# Notes on a Nanobody Against a CsgH-like Chaperone

The target is a curli-like amyloid fiber formation chaperone, CsgH, from Noviherbaspirillum; the sequence shown may be one domain of it. Chaperones of this kind help keep curli subunits from forming amyloid too early.

Target sequence: MTMTPDADLQVWLDTHANQGQMRIIPYVKSMKDVLLEFRMQVVQQGRGGSSRVSQQGQVHVPAAQAMPLAQVKVGMTDRESCSVELSLRKDGVDAGVYRFDCQEPGRTH

The binder is a nanobody, a single antibody domain of 120 residues. Its residues are numbered straight along the chain, not by an antibody scheme.

Starting design: EVQLVESGGGLVQPGGSLRLSCTTSTSIFSLSSMGWYRQAPGKQRELVASITSRGTITYADSMKGRFTISRDNARNTVFLEMNNLTTEDTAVYYCNALLWLGPNQSVDYWGQGTQVTVSS

All structures and outcomes in these notes are computed; none has been measured in the lab.

In the starting model, the nanobody sits on the target mainly through the end of CDR3 and the framework just after it. Binder residues N104, S106, D108 and W110 make backbone H-bonds to target residues Q56, S54, R52 and S50. The binder numbers rise as the target numbers fall, so the two chains run side by side in opposite directions, like neighboring strands of a sheet. Between these positions, V107 lies against target V53 and Y109 against target S51. D108 also forms a salt bridge with target R52, and the side chain of Q112 H-bonds to the backbone of target R47.

Each trial below changes the parent sequence, meaning the best design so far. Before reading on from each edit, try to guess what it does.

## 1. S106V, D108N and Y109L

The first trial makes three swaps in CDR3 of the starting design. S106 pairs with target S54 through its backbone. D108 pairs with target R52 in the same way and adds a salt bridge. Y109 rests on target S51. The swaps bring in a greasy valine, an uncharged asparagine and a greasy leucine.

The triple variant scores far below the parent sequence, which stays as it is. The model no longer places these three residues with any confidence, so there are no new contacts to read. Losing the negative charge opposite R52 probably hurts, but three swaps made together cannot show which one matters most.

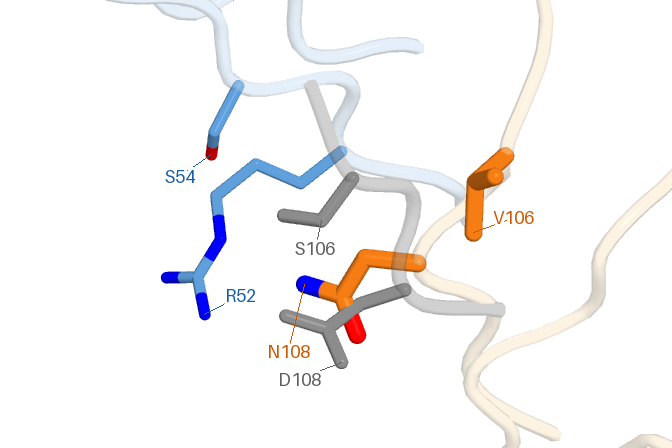
D108N and S106V, with the variant laid onto the earlier design's pose; the old side chains are gray, the new ones orange, and target residues R52 and S54 blue. Throughout, dashed lines are the polar contacts of just the one model drawn; the text goes by what most predictions agree on, which may be fewer bonds.

## 2. Y109L

This trial makes one of those swaps alone. In the parent sequence, Y109 sits near the end of CDR3 and touches target S51. Leucine is also a fairly large side chain, but it has neither tyrosine's ring nor its hydroxyl.

On its own, Y109L is expected to reduce affinity, and the parent sequence is kept. The model gives no reliable position for L109. One likely reason is polarity: next to a serine, a side chain with no polar group has less to offer.

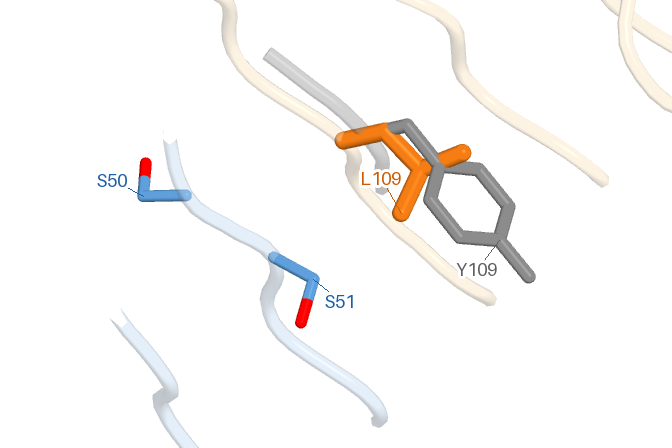
Y109L, with target residues S50 and S51.

## 3. L31F, L99K and D108E

These swaps are spread more widely. L31 in CDR1 and L99 early in CDR3 have no lasting contact with the target. D108 has its backbone H-bond and salt bridge to target R52. Glutamate keeps the negative charge on a side chain that is longer by one carbon.

The variant scores above the parent sequence and replaces it, so F31, K99 and E108 are carried forward. E108 keeps both the backbone H-bond and the salt bridge. F31 and K99 still do not touch the target, while the binder's first residues now do: E1 meets target T77, and V2 meets target G49 and S50. Keeping the charge at 108 fits the result, but the gain belongs to the three swaps together.

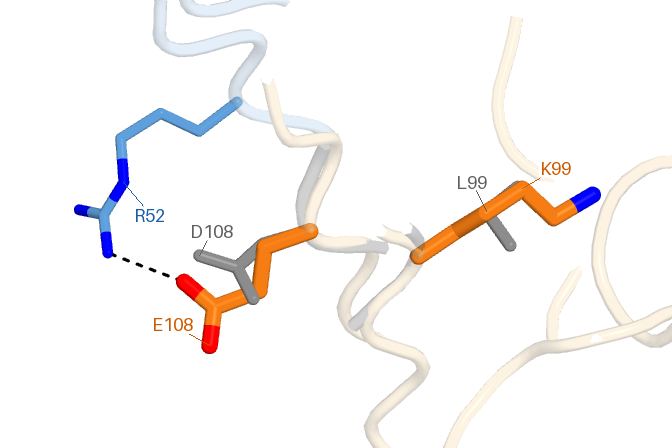
D108E and L99K, with target residue R52.

## 4. N104L, Q105W and Y109F

All three positions are in CDR3 and touch the target. N104 pairs with target Q56 through its backbone and also lies against it. Q105 H-bonds to target Q55 and rests on it. Y109 covers target S51. The swaps replace two polar side chains with greasy or largely greasy ones and remove tyrosine's hydroxyl.

This variant scores below the parent sequence, which is retained. L104 keeps the backbone H-bond, and F109 still covers S51. W105 still touches Q55 but has lost the H-bond to it. Binder V2 also leaves the target. The lost polar contact at Q55 may contribute, though the trial cannot separate the three swaps.

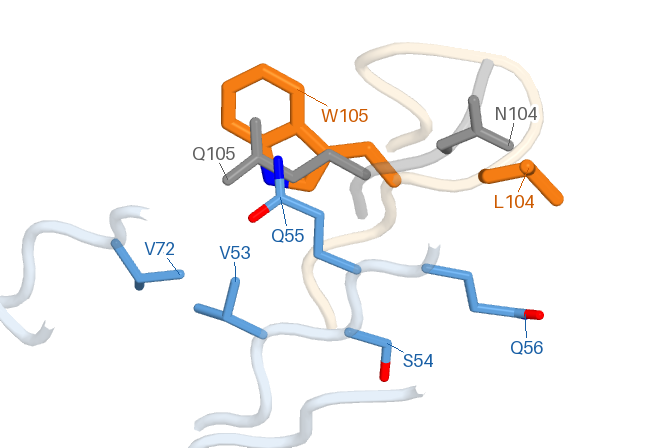
N104L and Q105W, with target residues V53, S54, Q55, Q56 and V72.

## 5. G102T

G102 is in the middle of CDR3 and has no lasting contact with the target. Threonine gives this position a small, polar side chain where glycine has none.

This single swap is expected to enhance affinity, and T102 joins the parent sequence. T102 does not touch the target either, and one contact even disappears: the H-bond from the Q112 side chain to the backbone of target G46. The contacts therefore do not explain the gain. An effect on the loop itself is possible, but nothing here shows it.

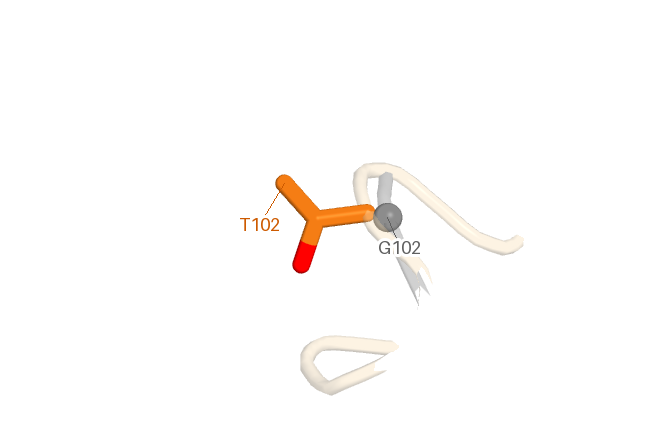
G102T, with no target residue close enough to be drawn.

## 6. N104L, E108K and Y109R

N104 has its backbone H-bond to target Q56, E108 faces target R52, and Y109 lies on target S51. The swaps put leucine at 104 and positively charged side chains at both 108 and 109.

The variant falls far below the parent sequence, which does not change. None of the three new residues has a dependable position in the model. A lysine facing R52 sets positive against positive, a likely source of trouble, although N104L and Y109R may share the blame.

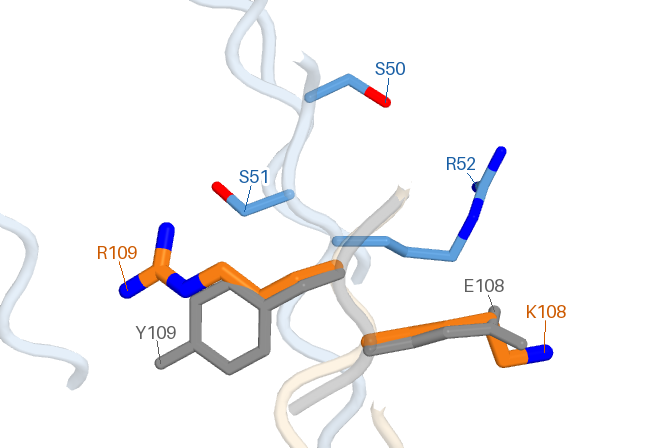
E108K and Y109R, with the variant laid onto the earlier design's pose and target residues S50, S51 and R52.

## 7. F29S, T56R and Q105Y

F29 in CDR1 and T56 in CDR2 do not touch the target in any lasting way. Q105 in CDR3 H-bonds to target Q55 and rests on it. The swap at 105 exchanges an amide side chain for a larger aromatic one that still has a polar end.

The variant scores above the parent sequence, so S29, R56 and Y105 are carried forward. Y105 now touches both V53 and Q55 of the target, and binder N104 gains a further H-bond to target Q56. V2 gives up its contacts with G49 and S50. The broader reach of tyrosine is a plausible reason for the gain, but S29 and R56 changed in the same step and cannot be ruled out.

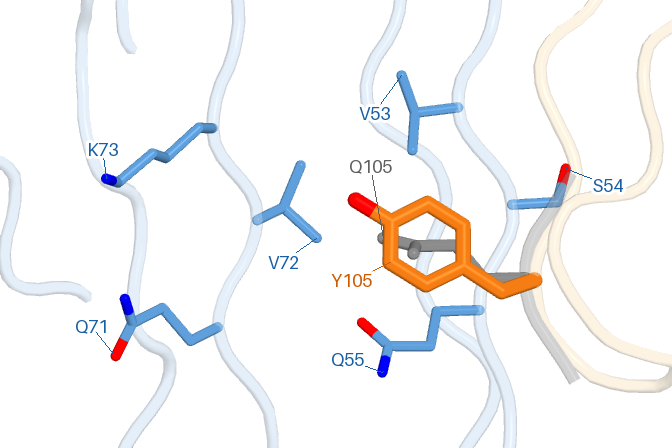
Q105Y, with target residues V53, S54, Q55, Q71, V72 and K73.

## 8. Y105V

This trial goes back to position 105 alone. Y105 lies across target V53 and Q55. Valine is much smaller, with no ring and no polar group.

The swap is expected to reduce affinity, and the parent sequence keeps its tyrosine. V105 still meets Q55 but no longer reaches V53, and the extra H-bond between binder N104 and target Q56 is gone. The likely reason is that valine is too small and too plain to replace what tyrosine does here.

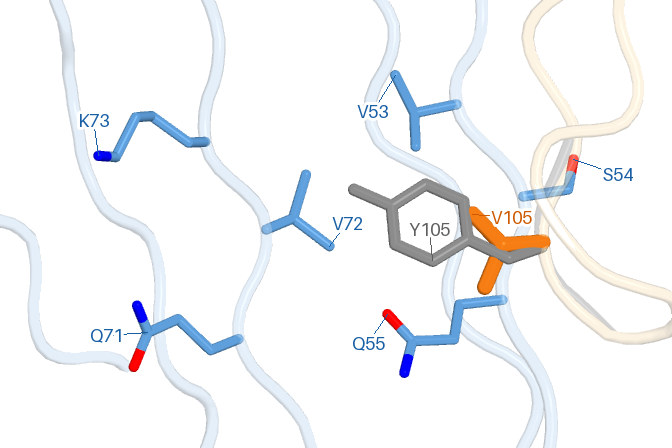
Y105V, with target residues V53, S54, Q55, Q71, V72 and K73.

## 9. Y105E, S106Q and E108I

Y105 covers target V53 and Q55, S106 pairs with target S54 through its backbone, and E108 holds target R52 by a backbone H-bond and a salt bridge. The swaps move the negative charge from 108 to 105 and put a longer polar side chain between them.

The result is far below the parent sequence, which carries on unchanged. The model cannot settle where any of the three new residues sits. Isoleucine has no charge to offer R52, which probably matters, but the other two swaps are tangled up with it.

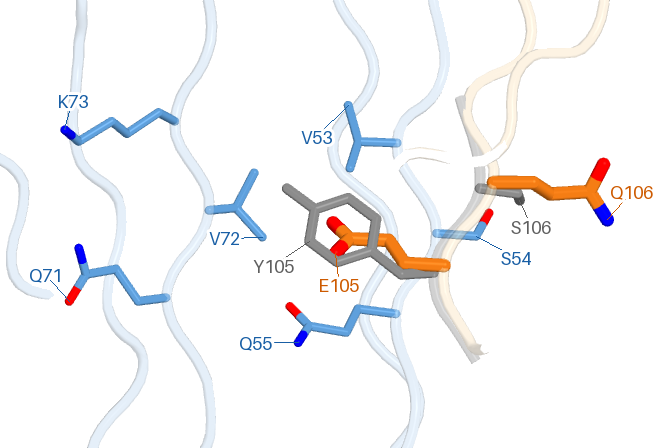
Y105E and S106Q, with the variant laid onto the earlier design's pose and target residues V53, S54, Q55, Q71, V72 and K73.

## 10. Y109K

Position 109 is tested alone again, now in the improved parent sequence. Y109 touches target S51. Lysine replaces the aromatic ring with a long, flexible chain that ends in a positive charge.

The variant scores level with the parent sequence, so Y109 stays. K109 still lies against S51. It seems the ring is not essential here. Lysine, like tyrosine, is long and has a polar end, which may be why it is tolerated where leucine was not.

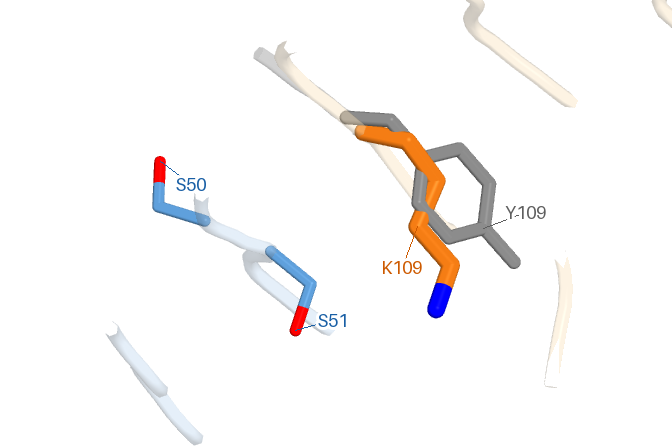
Y109K, with target residues S50 and S51.

## 11. Y105F, S106A and Y109R

Y105 rests on target V53 and Q55, S106 has its backbone H-bond to target S54, and Y109 lies on target S51. Phenylalanine and alanine each remove a hydroxyl, while arginine adds a positive charge.

The variant scores far below the parent sequence, which is kept. The nanobody has also moved to another part of the target. F105 now sits among V11, W12, L13, Y98 and R99, A106 makes backbone H-bonds to V11 and L13, and R109 has only slight contact with T15 and F100. With the whole placement changed, the contacts cannot say which swap is responsible.

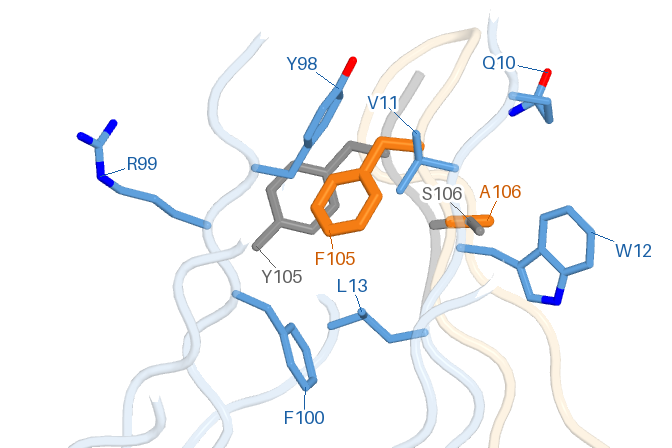
Y105F and S106A, with the old binder laid onto the new pose and target residues Q10, V11, W12, L13, Y98, R99 and F100.

## 12. E108R

This trial changes only position 108. E108 pairs with target R52 through its backbone and through a salt bridge. Arginine turns the negative charge into a positive one.

This one swap is enough to put the variant far below the parent sequence, and E108 remains. The model finds no trustworthy position for R108. The probable reason is simple: two positive side chains repel each other where opposite charges used to attract.

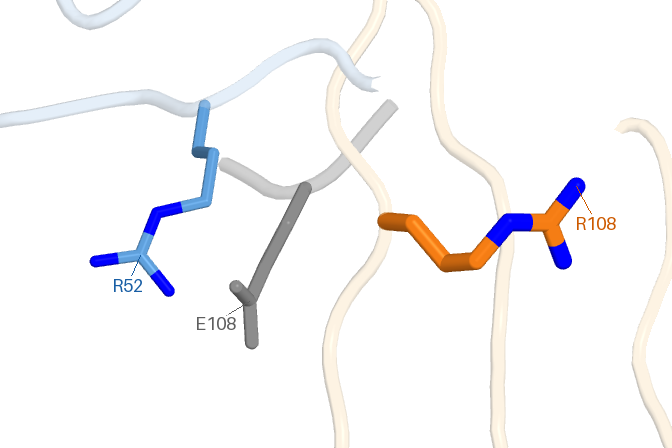
E108R, with target residue R52.

## 13. W100P, Y105Q and E108D

W100, in the first half of CDR3, has no lasting contact with the target. Y105 covers V53 and Q55, and E108 is bonded to R52. Two of the swaps bring back residues from the starting design, Q105 and D108. The third puts a rigid proline in place of a large aromatic residue.

The variant is expected to reduce affinity by a large margin, so the parent sequence stands. Yet Q105 touches V53 and Q55 and H-bonds to Q55, D108 keeps its salt bridge and backbone H-bond to R52, and W110 touches S50. The visible loss is at N104, whose extra H-bond to Q56 and close contact with it both disappear. Proline may disturb the shape of the loop, but the trial does not isolate it.

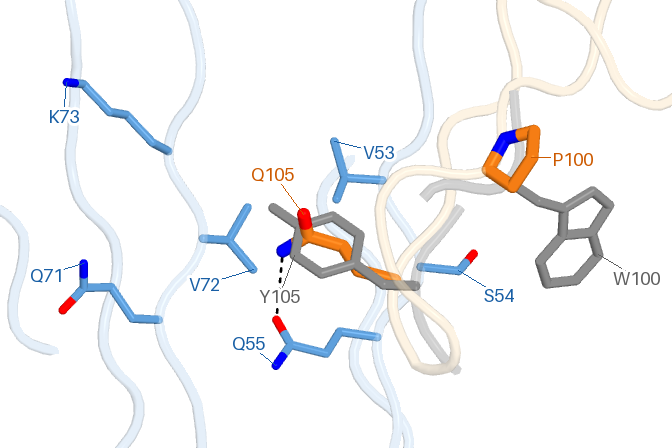
Y105Q and W100P, with target residues V53, S54, Q55, Q71, V72 and K73.

## 14. Y105H

Y105, lying on target V53 and Q55, is swapped alone for histidine, a smaller aromatic side chain that is also polar.

The two sequences come out about even, and the parent sequence keeps Y105. H105 stays on Q55 but does not reach V53. Contact with V53 therefore does not seem decisive by itself. A ring with some polar character may be what this position needs.

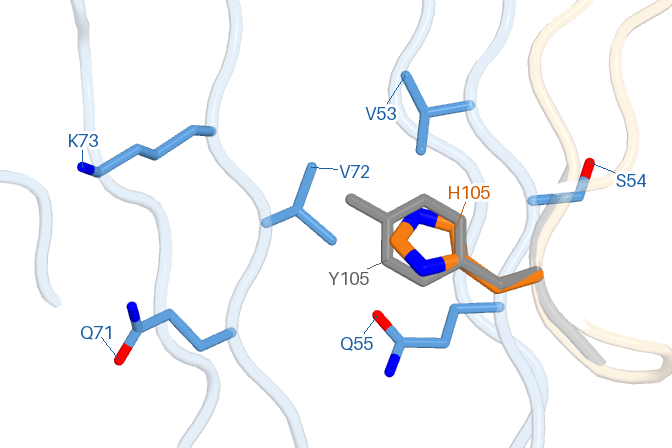
Y105H, with target residues V53, S54, Q55, Q71, V72 and K73.

## 15. S106Y

S106 meets target S54 through a backbone H-bond, which does not depend directly on the side chain. Tyrosine is far larger than serine.

The swap makes almost no difference to the score, and S106 remains in the parent sequence. Y106 keeps the backbone H-bond and adds side-chain contact with S54. The position evidently has room for a large side chain, but the extra contact brings no predicted benefit.

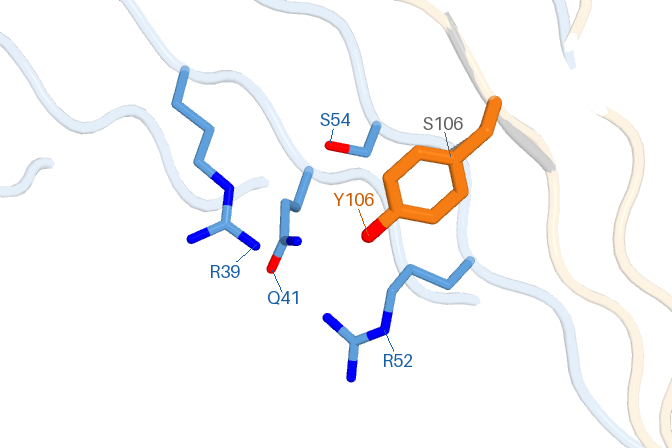
S106Y, with target residues R39, Q41, R52 and S54.

## 16. S106Y, E108D and Y109R

S106Y returns with two companions. E108 has its salt bridge and backbone H-bond to target R52, and Y109 lies on target S51. Aspartate keeps the charge on a shorter side chain, and arginine adds a positive charge next to it.

The combination scores below the parent sequence, which is retained. The contacts look well preserved: Y106 meets S54, D108 keeps both of its links to R52, and R109 still touches S51. They do not explain the drop. Since S106Y alone is neutral, suspicion falls on the other two swaps or on how the three combine.

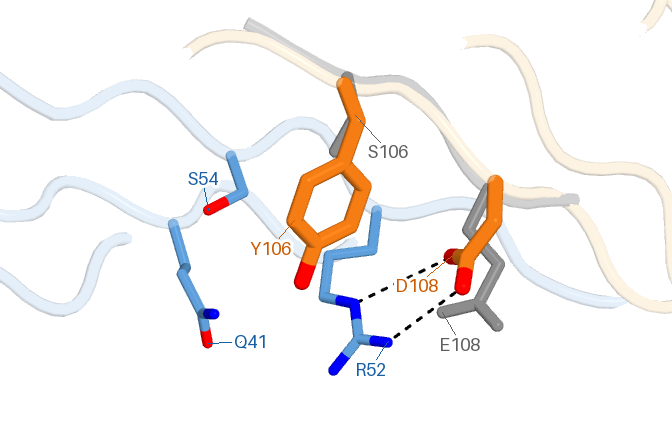
E108D and S106Y, with target residues Q41, R52 and S54.

## 17. Y105S, S106Y and E108S

Y105 covers V53 and Q55, S106 pairs with S54, and E108 is bonded to R52. Serine at 105 and 108 removes a large aromatic side chain and a negative charge.

The variant scores far below the parent sequence, which stays in place. S105 touches only Q55, and N104 loses its extra H-bond to Q56. Y106 behaves as it did alone. S108 keeps the backbone H-bond to R52 but has no salt bridge. The missing charge is a likely contributor, with the lost bulk at 105 as another candidate.

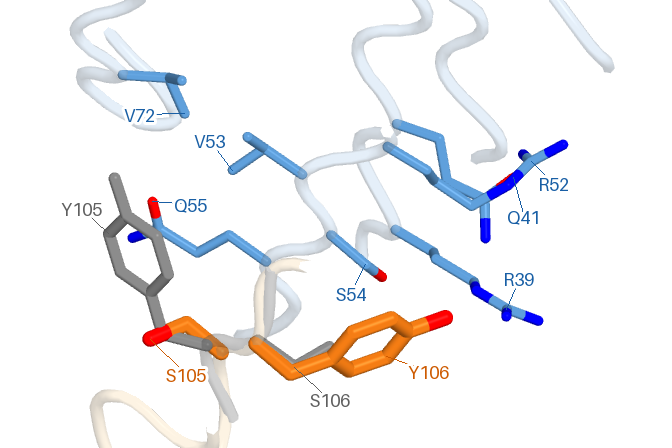
Y105S and S106Y, with target residues R39, Q41, R52, V53, S54, Q55 and V72.

## 18. Y105F, E108D and Y109L

Here Y105 (on V53 and Q55), E108 (bonded to R52) and Y109 (on S51) all give way to fairly similar residues. Phenylalanine lacks the hydroxyl, aspartate is shorter, and leucine is purely greasy.

Mild as they look, the swaps together are expected to reduce affinity greatly, and the parent sequence holds. F105 still touches V53 and Q55, and L109 still touches S51. D108 keeps its backbone H-bond, but the salt bridge to R52 is gone. That loss may account for part of the drop, though its share cannot be separated out.

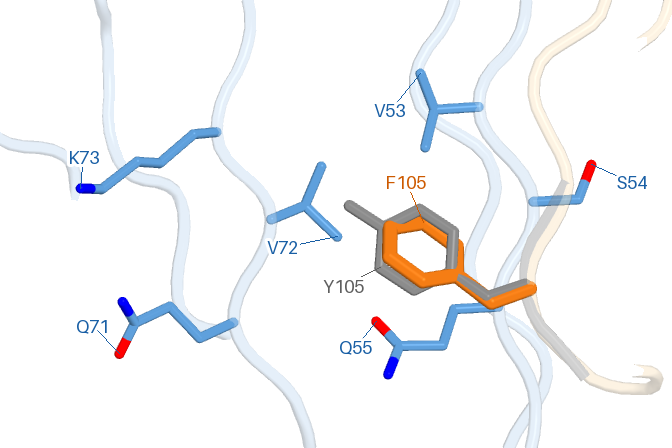
Y105F, with target residues V53, S54, Q55, Q71, V72 and K73.

## 19. Y105R, E108L and Y109F

The same three positions change again. Y105 lies on V53 and Q55, E108 holds R52, and Y109 covers S51. Arginine brings a positive charge to 105, leucine removes the negative one at 108, and phenylalanine drops the hydroxyl at 109.

The variant lands far below the parent sequence, which is unchanged. The model has no firm position for any of the three residues. Without a negative charge at 108, R52 loses its partner, which probably contributes to the result.

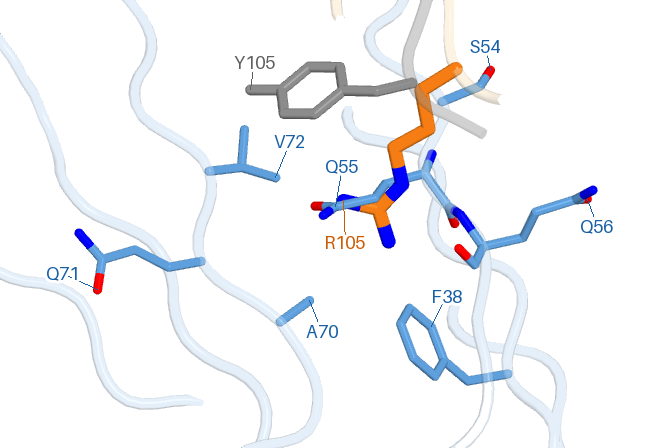
Y105R, with the variant laid onto the earlier design's pose and target residues F38, S54, Q55, Q56, A70, Q71 and V72.

## The best design

The best design is the parent sequence from trial 7. It differs from the start by F29S, L31F, T56R, L99K, G102T, Q105Y and D108E, and it scores far above it.

Final design: EVQLVESGGGLVQPGGSLRLSCTTSTSISSFSSMGWYRQAPGKQRELVASITSRGRITYADSMKGRFTISRDNARNTVFLEMNNLTTEDTAVYYCNALKWLTPNYSVEYWGQGTQVTVSS

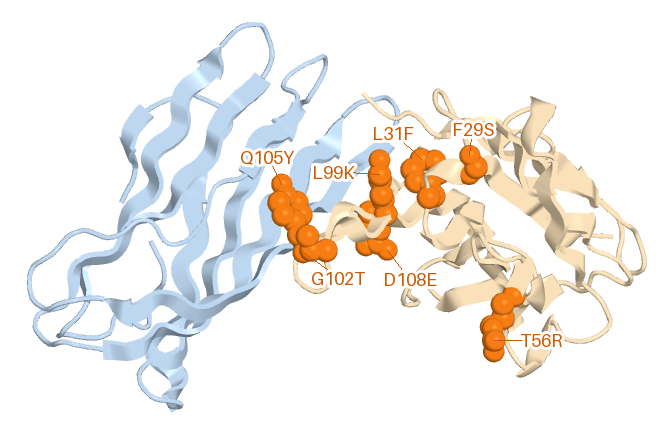
The whole final complex, with the target pale blue, the binder pale orange, and the side chains that differ from the start shown as orange spheres.

## What this target wants from a binder

The predictions favor a binder whose CDR3 lies along the target segment from S50 to Q56, with backbone H-bonds from binder positions 104, 106, 108 and 110.

Position 108 gives the clearest lesson: keep a negative charge facing target R52. Reversing it alone is very costly, and every combination that removes it also fares far worse. Glutamate is in the best design, but aspartate was never compared with it alone.

At 105, the predictions favor an aromatic side chain with some polar character. Tyrosine and histidine score alike, while valine alone is worse. Phenylalanine, tryptophan, glutamine, serine and charged residues appear only in losing combinations, so their own effects remain uncertain, and glutamine did serve in earlier parent sequences.

At 109, a side chain with a polar end seems to suit target S51. Tyrosine and lysine are level, and leucine alone is worse in the starting design. Arginine and phenylalanine were tried only in company, and lost.

Position 106 works mainly through its backbone. Serine is sufficient and tyrosine is tolerated; valine, glutamine and alanine failed only in groups. At 104, asparagine is the safer choice, since both trials with leucine lost, though never with leucine alone.

Residues away from the interface deserve attention too. G102T helps without touching the target, and the swaps at 29, 31, 56 and 99 came in with winning groups, their separate shares unknown. Above all, avoid placing a positive or greasy side chain opposite R52, and be wary of changing several CDR3 contact residues at once.